Client: What surface does the binder cover on this target, a Nudix hydrolase domain-containing protein from the Parcubacteria group?

The target sequence: MKIRVRAVIVVNGLILLIHRIKEGLEYWVFPGGGVEESDRSPEQALERECLEEIGVVVRVDNVFADEIKEDVAERELFYRCEILSGEVGTGKGPEFQPGSNYKGTYDFQWIPVAELGRYDAKPETIKNKVIEEVT

The starting nanobody: EVQLAESGGGLVEPGGSLRLSCAASGRIDDDYSMGWGRQAPGKQRELVATILGPGIKAYVDSVKGRFTISRDNAKNTVYLQMNSLKPEDTAVYYCNAQHVSSRSASGISWGQGTQVTVSS

Consultant: It lies across several strands and a connecting loop. In the target's loop, Asn12 takes hydrogen bonds from the binder's Thr50 and Asn96. Nearby, CDR2 rests on the target's Val11, Ile83, Ser85 and Trp110, and the framework covers Gly13, Leu14 and Pro112. Numbering is sequential along each chain, with no antibody scheme. All structures and outcomes here are computed, not measured, and come from assessing modelled interfaces.

Client: Each variant is compared with the incumbent, the best design so far. What does the binder's alanine 105 to isoleucine do, in CDR3?

Consultant: Predicted binding is weaker. Ala105 has no consistent contact with the target, and with the branched isoleucine the complex cannot be placed reliably. The contacts offer no explanation.

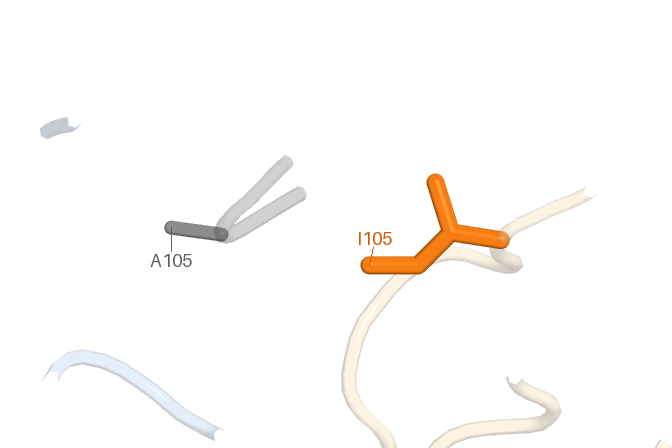
Alanine 105 to isoleucine, with the old side chain gray and the new one orange; target residues, blue in close-ups, are too distant to appear. Dashes in these pictures mark polar contacts in a single prediction; the description keeps to bonds found in a majority of the models.

Client: And glycine 35 to arginine, in CDR1?

Consultant: Predicted affinity falls. Gly35 only grazes the target's Asn12, and the arginine variant has no dependable pose. A long, charged side chain may not fit where there was just a hydrogen.

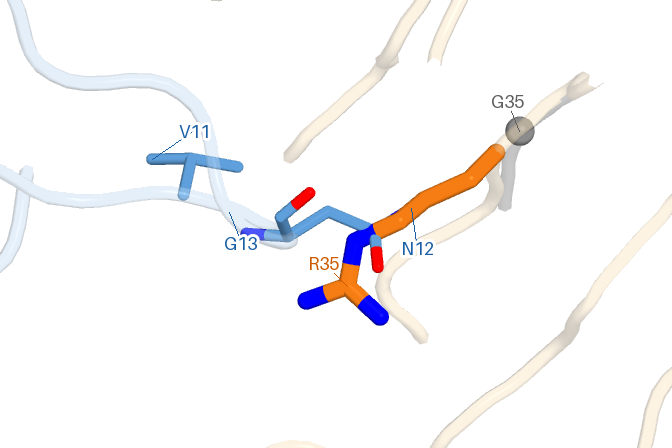
Glycine 35 to arginine, with the target's Val11, Asn12 and Gly13.

Client: What about arginine 103 to aspartate, in CDR3?

Consultant: That is predicted to impair binding. Arg103 sits near the target's Arg80, positive beside positive, so an acid might seem the natural partner. Yet aspartate leaves the binding arrangement uncertain, which suggests that reversing the charge is not enough here.

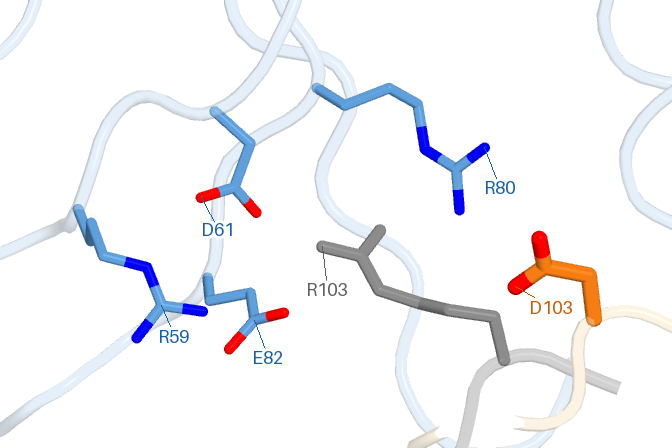
Arginine 103 to aspartate, with the target's Arg59, Asp61, Arg80 and Glu82.

Client: Suppose proline 54 to leucine, in CDR2, comes with asparagine 96 to leucine, in CDR3?

Consultant: Predicted affinity is lower. In the incumbent, Pro54 brushes the target's Leu84 and Asn96 hydrogen-bonds to its Asn12. Leucines supply neither proline's backbone restraint nor asparagine's polar amide, but with no trustworthy pose and both edits together, the cause stays open.

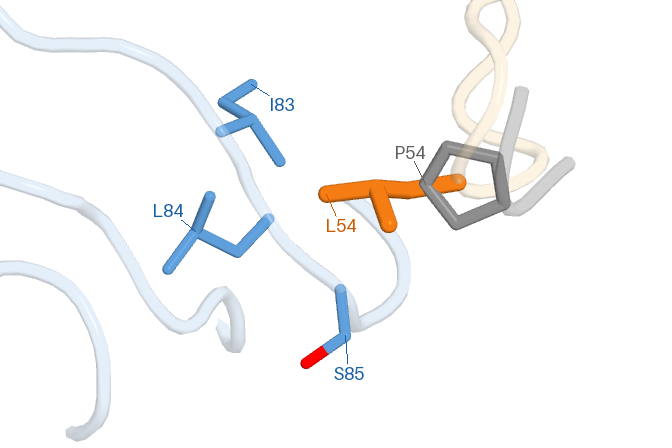
Proline 54 to leucine, with the target's Ile83, Leu84 and Ser85.

Client: And proline 54 to tyrosine with asparagine 96 to arginine?

Consultant: This pair is predicted to weaken binding too. Larger side chains replace the light touch on the target's Leu84 and the hydrogen bond to its Asn12, and no convincing complex emerges. Crowding is possible at either position.

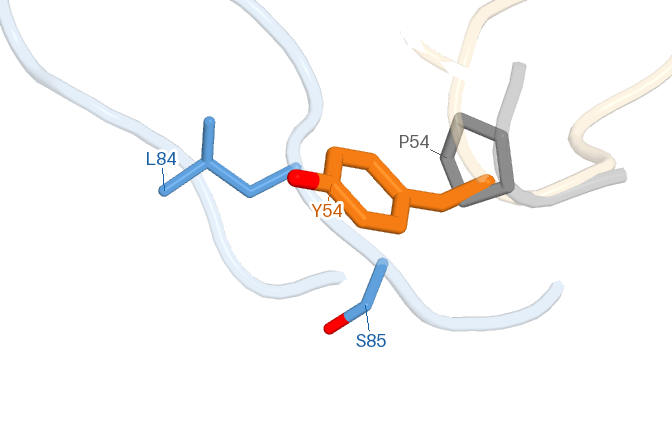
Proline 54 to tyrosine, with the target's Leu84 and Ser85.

Client: How does serine 104 to lysine fare, in CDR3?

Consultant: Predicted binding is stronger, and this variant becomes the incumbent. Ser104 has no lasting contact, whereas Lys104 hydrogen-bonds to the backbone of the target's Glu133, in a helix near the end of the chain. Lysine's reach probably helps tether the loop. The modelled link is to the backbone, so it should not be read as a salt bridge.

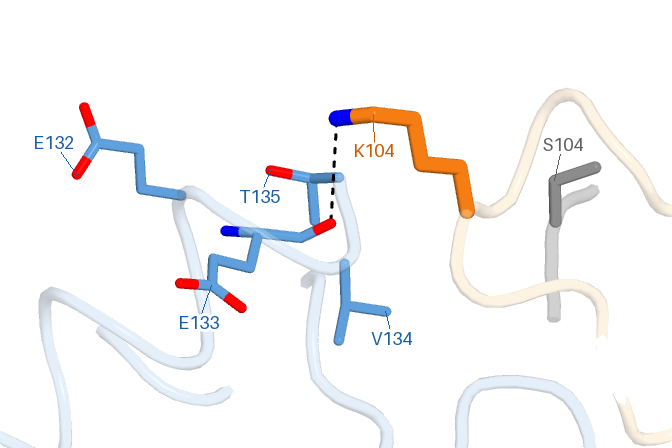
Serine 104 to lysine, with the target's Glu132, Glu133, Val134 and Thr135.

Client: What comes of asparagine 96 to histidine with isoleucine 108 to tyrosine, both in CDR3?

Consultant: Predicted affinity falls sharply. Both original residues face the target's Asn12, Asn96 with a hydrogen bond and Ile108 with a glancing contact. The variant has no credible pose. Two rings may crowd that loop, though neither edit can be blamed alone.

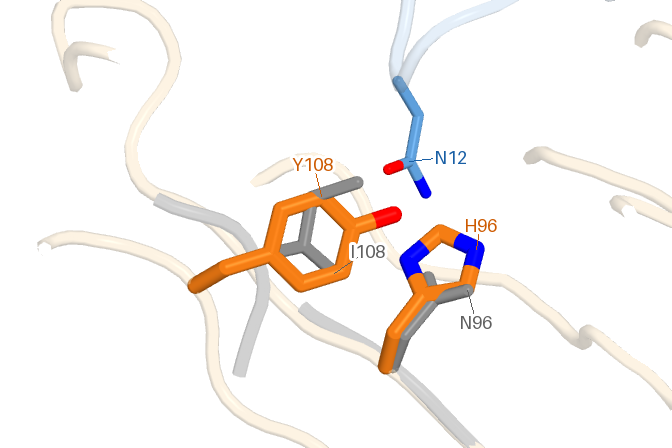
Asparagine 96 to histidine and isoleucine 108 to tyrosine, with the target's Asn12.

Client: And glutamine 98 to alanine, in the same loop?

Consultant: Predicted binding is much weaker. Gln98 only skims the target's Asn12 and Gly13, yet trimming it to a methyl group leaves the docking uncertain. Such faint contacts don't account for the loss; glutamine may help shape CDR3.

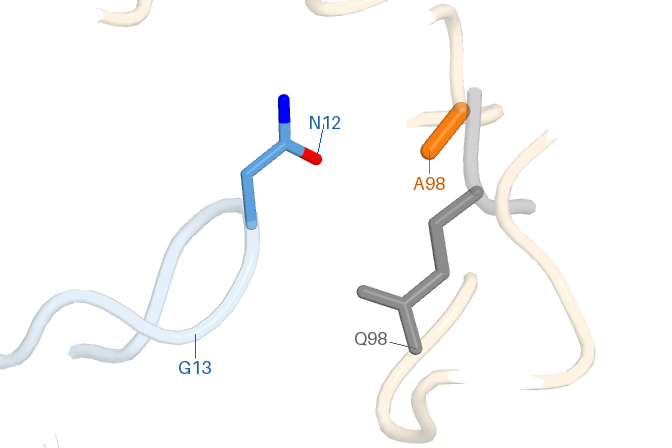
Glutamine 98 to alanine, with the target's Asn12 and Gly13.

Client: What does lysine 57 to valine do, in CDR2?

Consultant: It is predicted to impair binding severely. Lys57 makes only marginal contact with the target's Trp110, and the valine variant cannot be positioned with confidence. The contacts leave this unexplained.

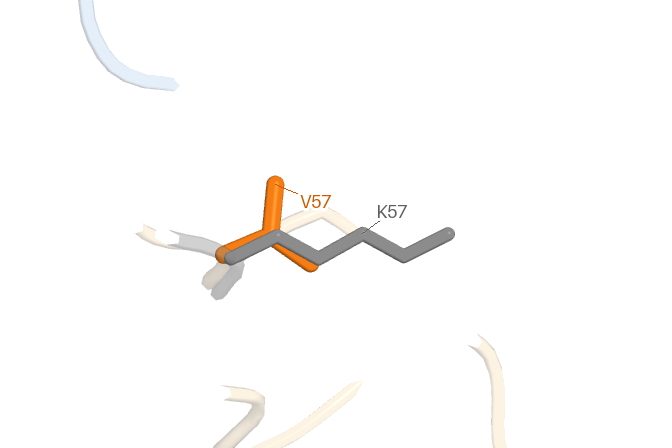
Lysine 57 to valine, with no target residue near enough to draw.

Client: How about alanine 105 to glutamine?

Consultant: Predicted affinity rises, and the edit is kept alongside Lys104. In the incumbent, Ala105 already shares a backbone-to-backbone hydrogen bond with the target's Val134. Gln105 preserves it and also packs against that valine, while the binder's Ile108 settles onto the target's Asn12. A flexible side chain, unbranched near the backbone, may fit where isoleucine did not, though that variant also lacked Lys104.

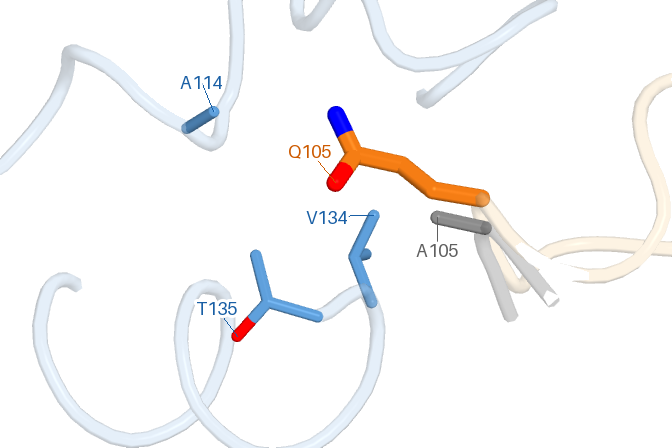
Alanine 105 to glutamine, with the target's Ala114, Val134 and Thr135.

Client: And leucine 52 to glycine, in CDR2?

Consultant: Predicted affinity is far lower. Leu52 lies against the target's Val11 and Ile83, and with glycine no reliable pose remains. Removing the side chain plausibly takes away the loop's hold on those strands and loosens its backbone.

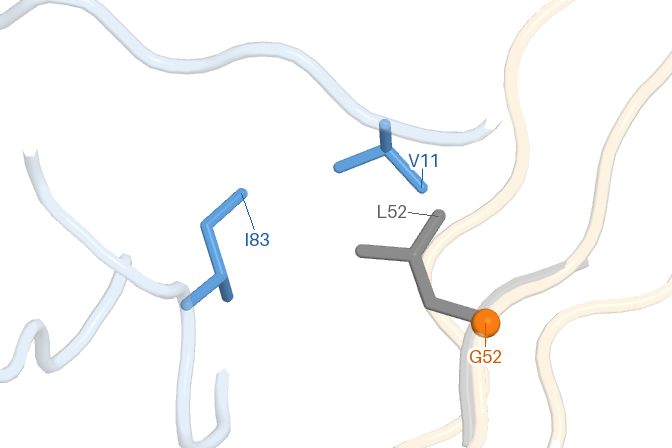
Leucine 52 to glycine, with the target's Val11 and Ile83.

Client: What happens with arginine 103 to tryptophan?

Consultant: It is predicted to strengthen binding, and Trp103 joins the incumbent. Arg103 presses against the target's Arg80 despite their matching charges. Tryptophan keeps that contact without the repulsion and spreads onto the target's Val8, Val10, Phe64 and Val134. Given the aspartate result, covering this mostly hydrophobic patch seems to matter more than complementing the charge.

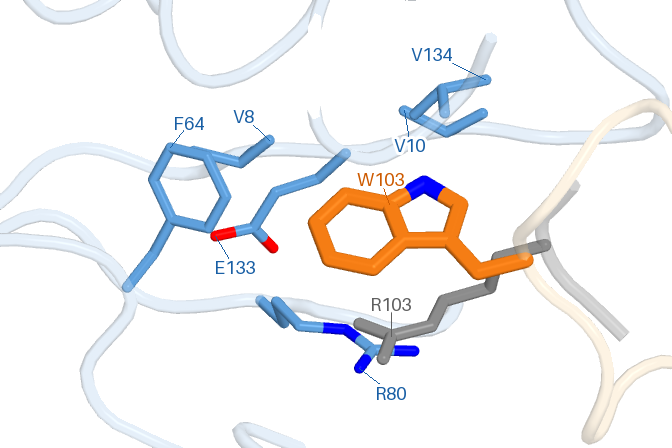
Arginine 103 to tryptophan, with the target's Val8, Val10, Phe64, Arg80 and Val134.

Client: And leucine 52 to asparagine together with asparagine 96 to isoleucine?

Consultant: Predicted binding is stronger, so both edits are carried forward. Position 52 trades packing on the target's Val11 for a hydrogen bond to the backbone of its Ile83. Position 96 makes the reverse trade, packing against the target's Asn12 instead of hydrogen-bonding to it. Meanwhile, the binder's Ser33 and Met34 gain backbone hydrogen bonds to Asn12, and its Thr50 picks up Val11. Both target residues thus find other partners, which may explain the gain, but neither edit can take sole credit.

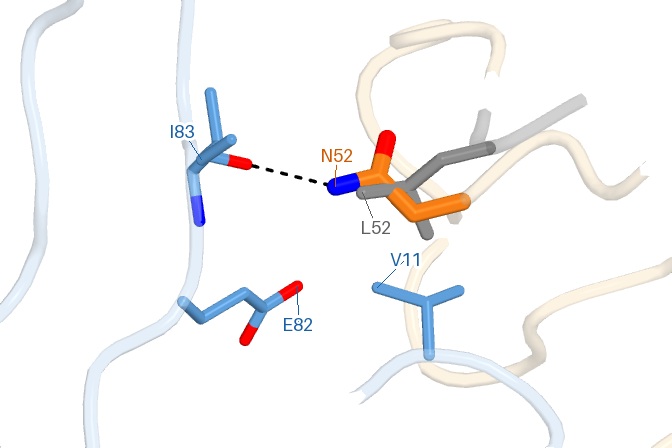
Leucine 52 to asparagine, with the target's Val11, Glu82 and Ile83.

Client: What about tryptophan 103 to tyrosine with glutamine 105 to tryptophan?

Consultant: Predicted affinity falls steeply. Tyr103 still meets the target's Arg80 but gives up Val8, Val10, Phe64 and Val134. Trp105 retains the backbone hydrogen bond to Val134 without glutamine's packing. The smaller ring at 103 apparently cannot span the patch, although either edit could contribute.

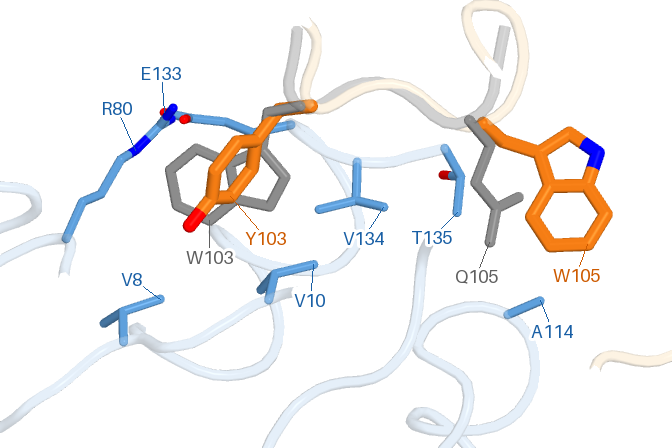
Tryptophan 103 to tyrosine and glutamine 105 to tryptophan, with the target's Val8, Val10, Arg80 and Val134.

Client: And asparagine 52 to serine with tyrosine 59 to asparagine, both in CDR2?

Consultant: The pair is predicted to weaken binding. Ser52 loses the hydrogen bond to the target's Ile83 backbone and merely brushes Val11, perhaps because it is too short. Position 59 grazes the target's Trp110 before and after. The visible loss is at 52, but an effect of removing the tyrosine cannot be excluded.

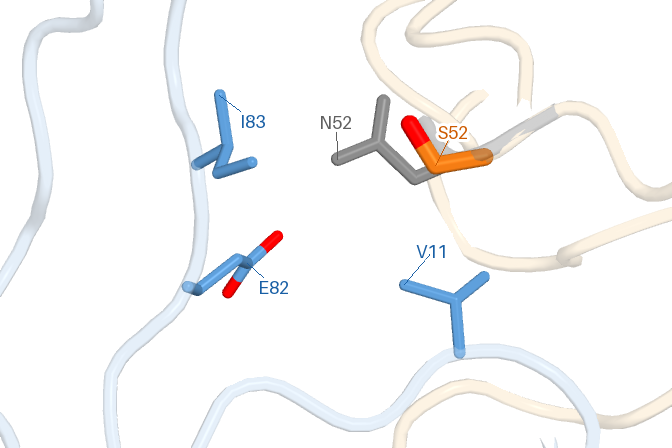
Asparagine 52 to serine, with the target's Val11, Glu82 and Ile83.

Client: How does alanine 58 to glutamate with tyrosine 59 to serine turn out, also in CDR2?

Consultant: Predicted binding is far weaker. Ala58 rests on the target's Trp110; Glu58 keeps that packing, adds a hydrogen bond to it and reaches the target's Val88. Ser59, like the tyrosine, hardly meets Trp110. However, the binder shifts, and its Met34 loses the backbone hydrogen bond to the target's Asn12. The local gains seem to cost the wider fit, and either edit may be responsible.

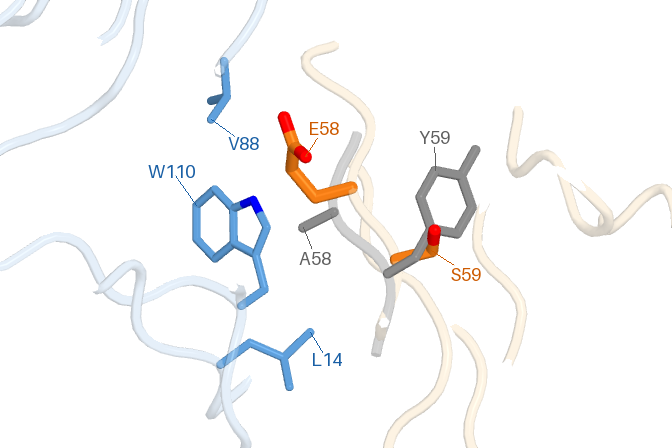
Alanine 58 to glutamate and tyrosine 59 to serine, with the target's Leu14, Val88 and Trp110.

Client: And glycine 35 to valine?

Consultant: Predicted affinity is much lower. Gly35 lies lightly against the target's Asn12, and valine leaves no dependable pose. Since arginine also fares poorly, space seems a likelier problem than charge, especially with the neighboring Ser33 and Met34 backbone bonded to Asn12.

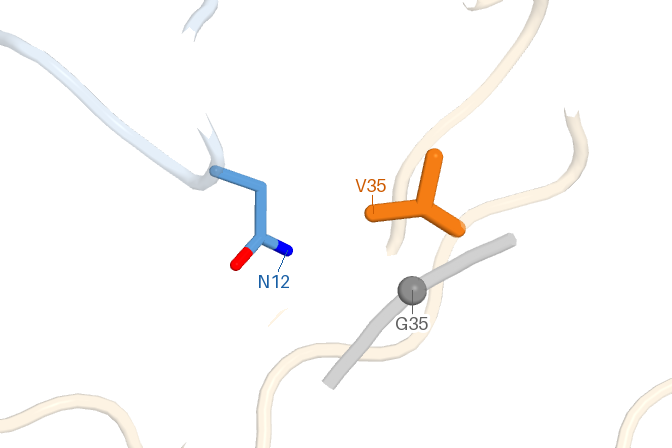
Glycine 35 to valine, with the target's Asn12.

Client: Which design is best overall?

Consultant: The one carrying leucine 52 to asparagine, asparagine 96 to isoleucine, arginine 103 to tryptophan, serine 104 to lysine and alanine 105 to glutamine. Its predicted binding is much stronger than the starting nanobody's, and its interface is modelled with confidence.

Its sequence: EVQLAESGGGLVEPGGSLRLSCAASGRIDDDYSMGWGRQAPGKQRELVATINGPGIKAYVDSVKGRFTISRDNAKNTVYLQMNSLKPEDTAVYYCIAQHVSSWKQSGISWGQGTQVTVSS

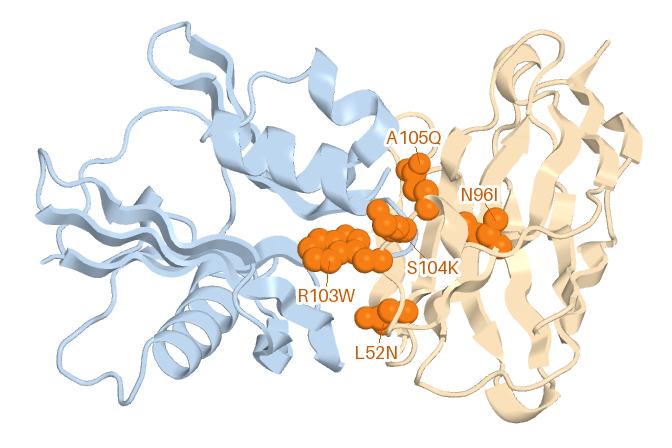
The whole final complex, with the target pale blue, the binder pale orange and the side chains that differ from the start as orange spheres.

Client: So what does this target want from a binder?

Consultant: The predictions favor a close fit around the target's Asn12: backbone hydrogen bonds from the binder's Ser33 and Met34, packing from Thr50, Ile96, Gln98 and Ile108, and glycine left at 35. They favor a broad aromatic ring, tryptophan, at binder position 103, over the target's Val8, Val10, Phe64, Arg80 and Val134. Beside it, a long hydrogen-bond donor at 104 and glutamine at 105 hold the target's Glu133 and Val134.

In CDR2, they favor asparagine at 52 bonding to the target's Ile83 backbone, in company with Ile96, while Pro54, Ile56 and a small Ala58 cover the target's Leu84, Ile83, Ser85 and Trp110. The framework's Leu47, Val60 and Asp61 add contacts with the target's Leu14, Pro112 and Gln109, respectively.

They argue against bulk at binder position 35, a charge at 103, glycine at 52, and shortening Lys57 or Gln98, however faint their contacts look. They also disfavor gaining a local contact at the price of the hydrogen bonds around the target's Asn12.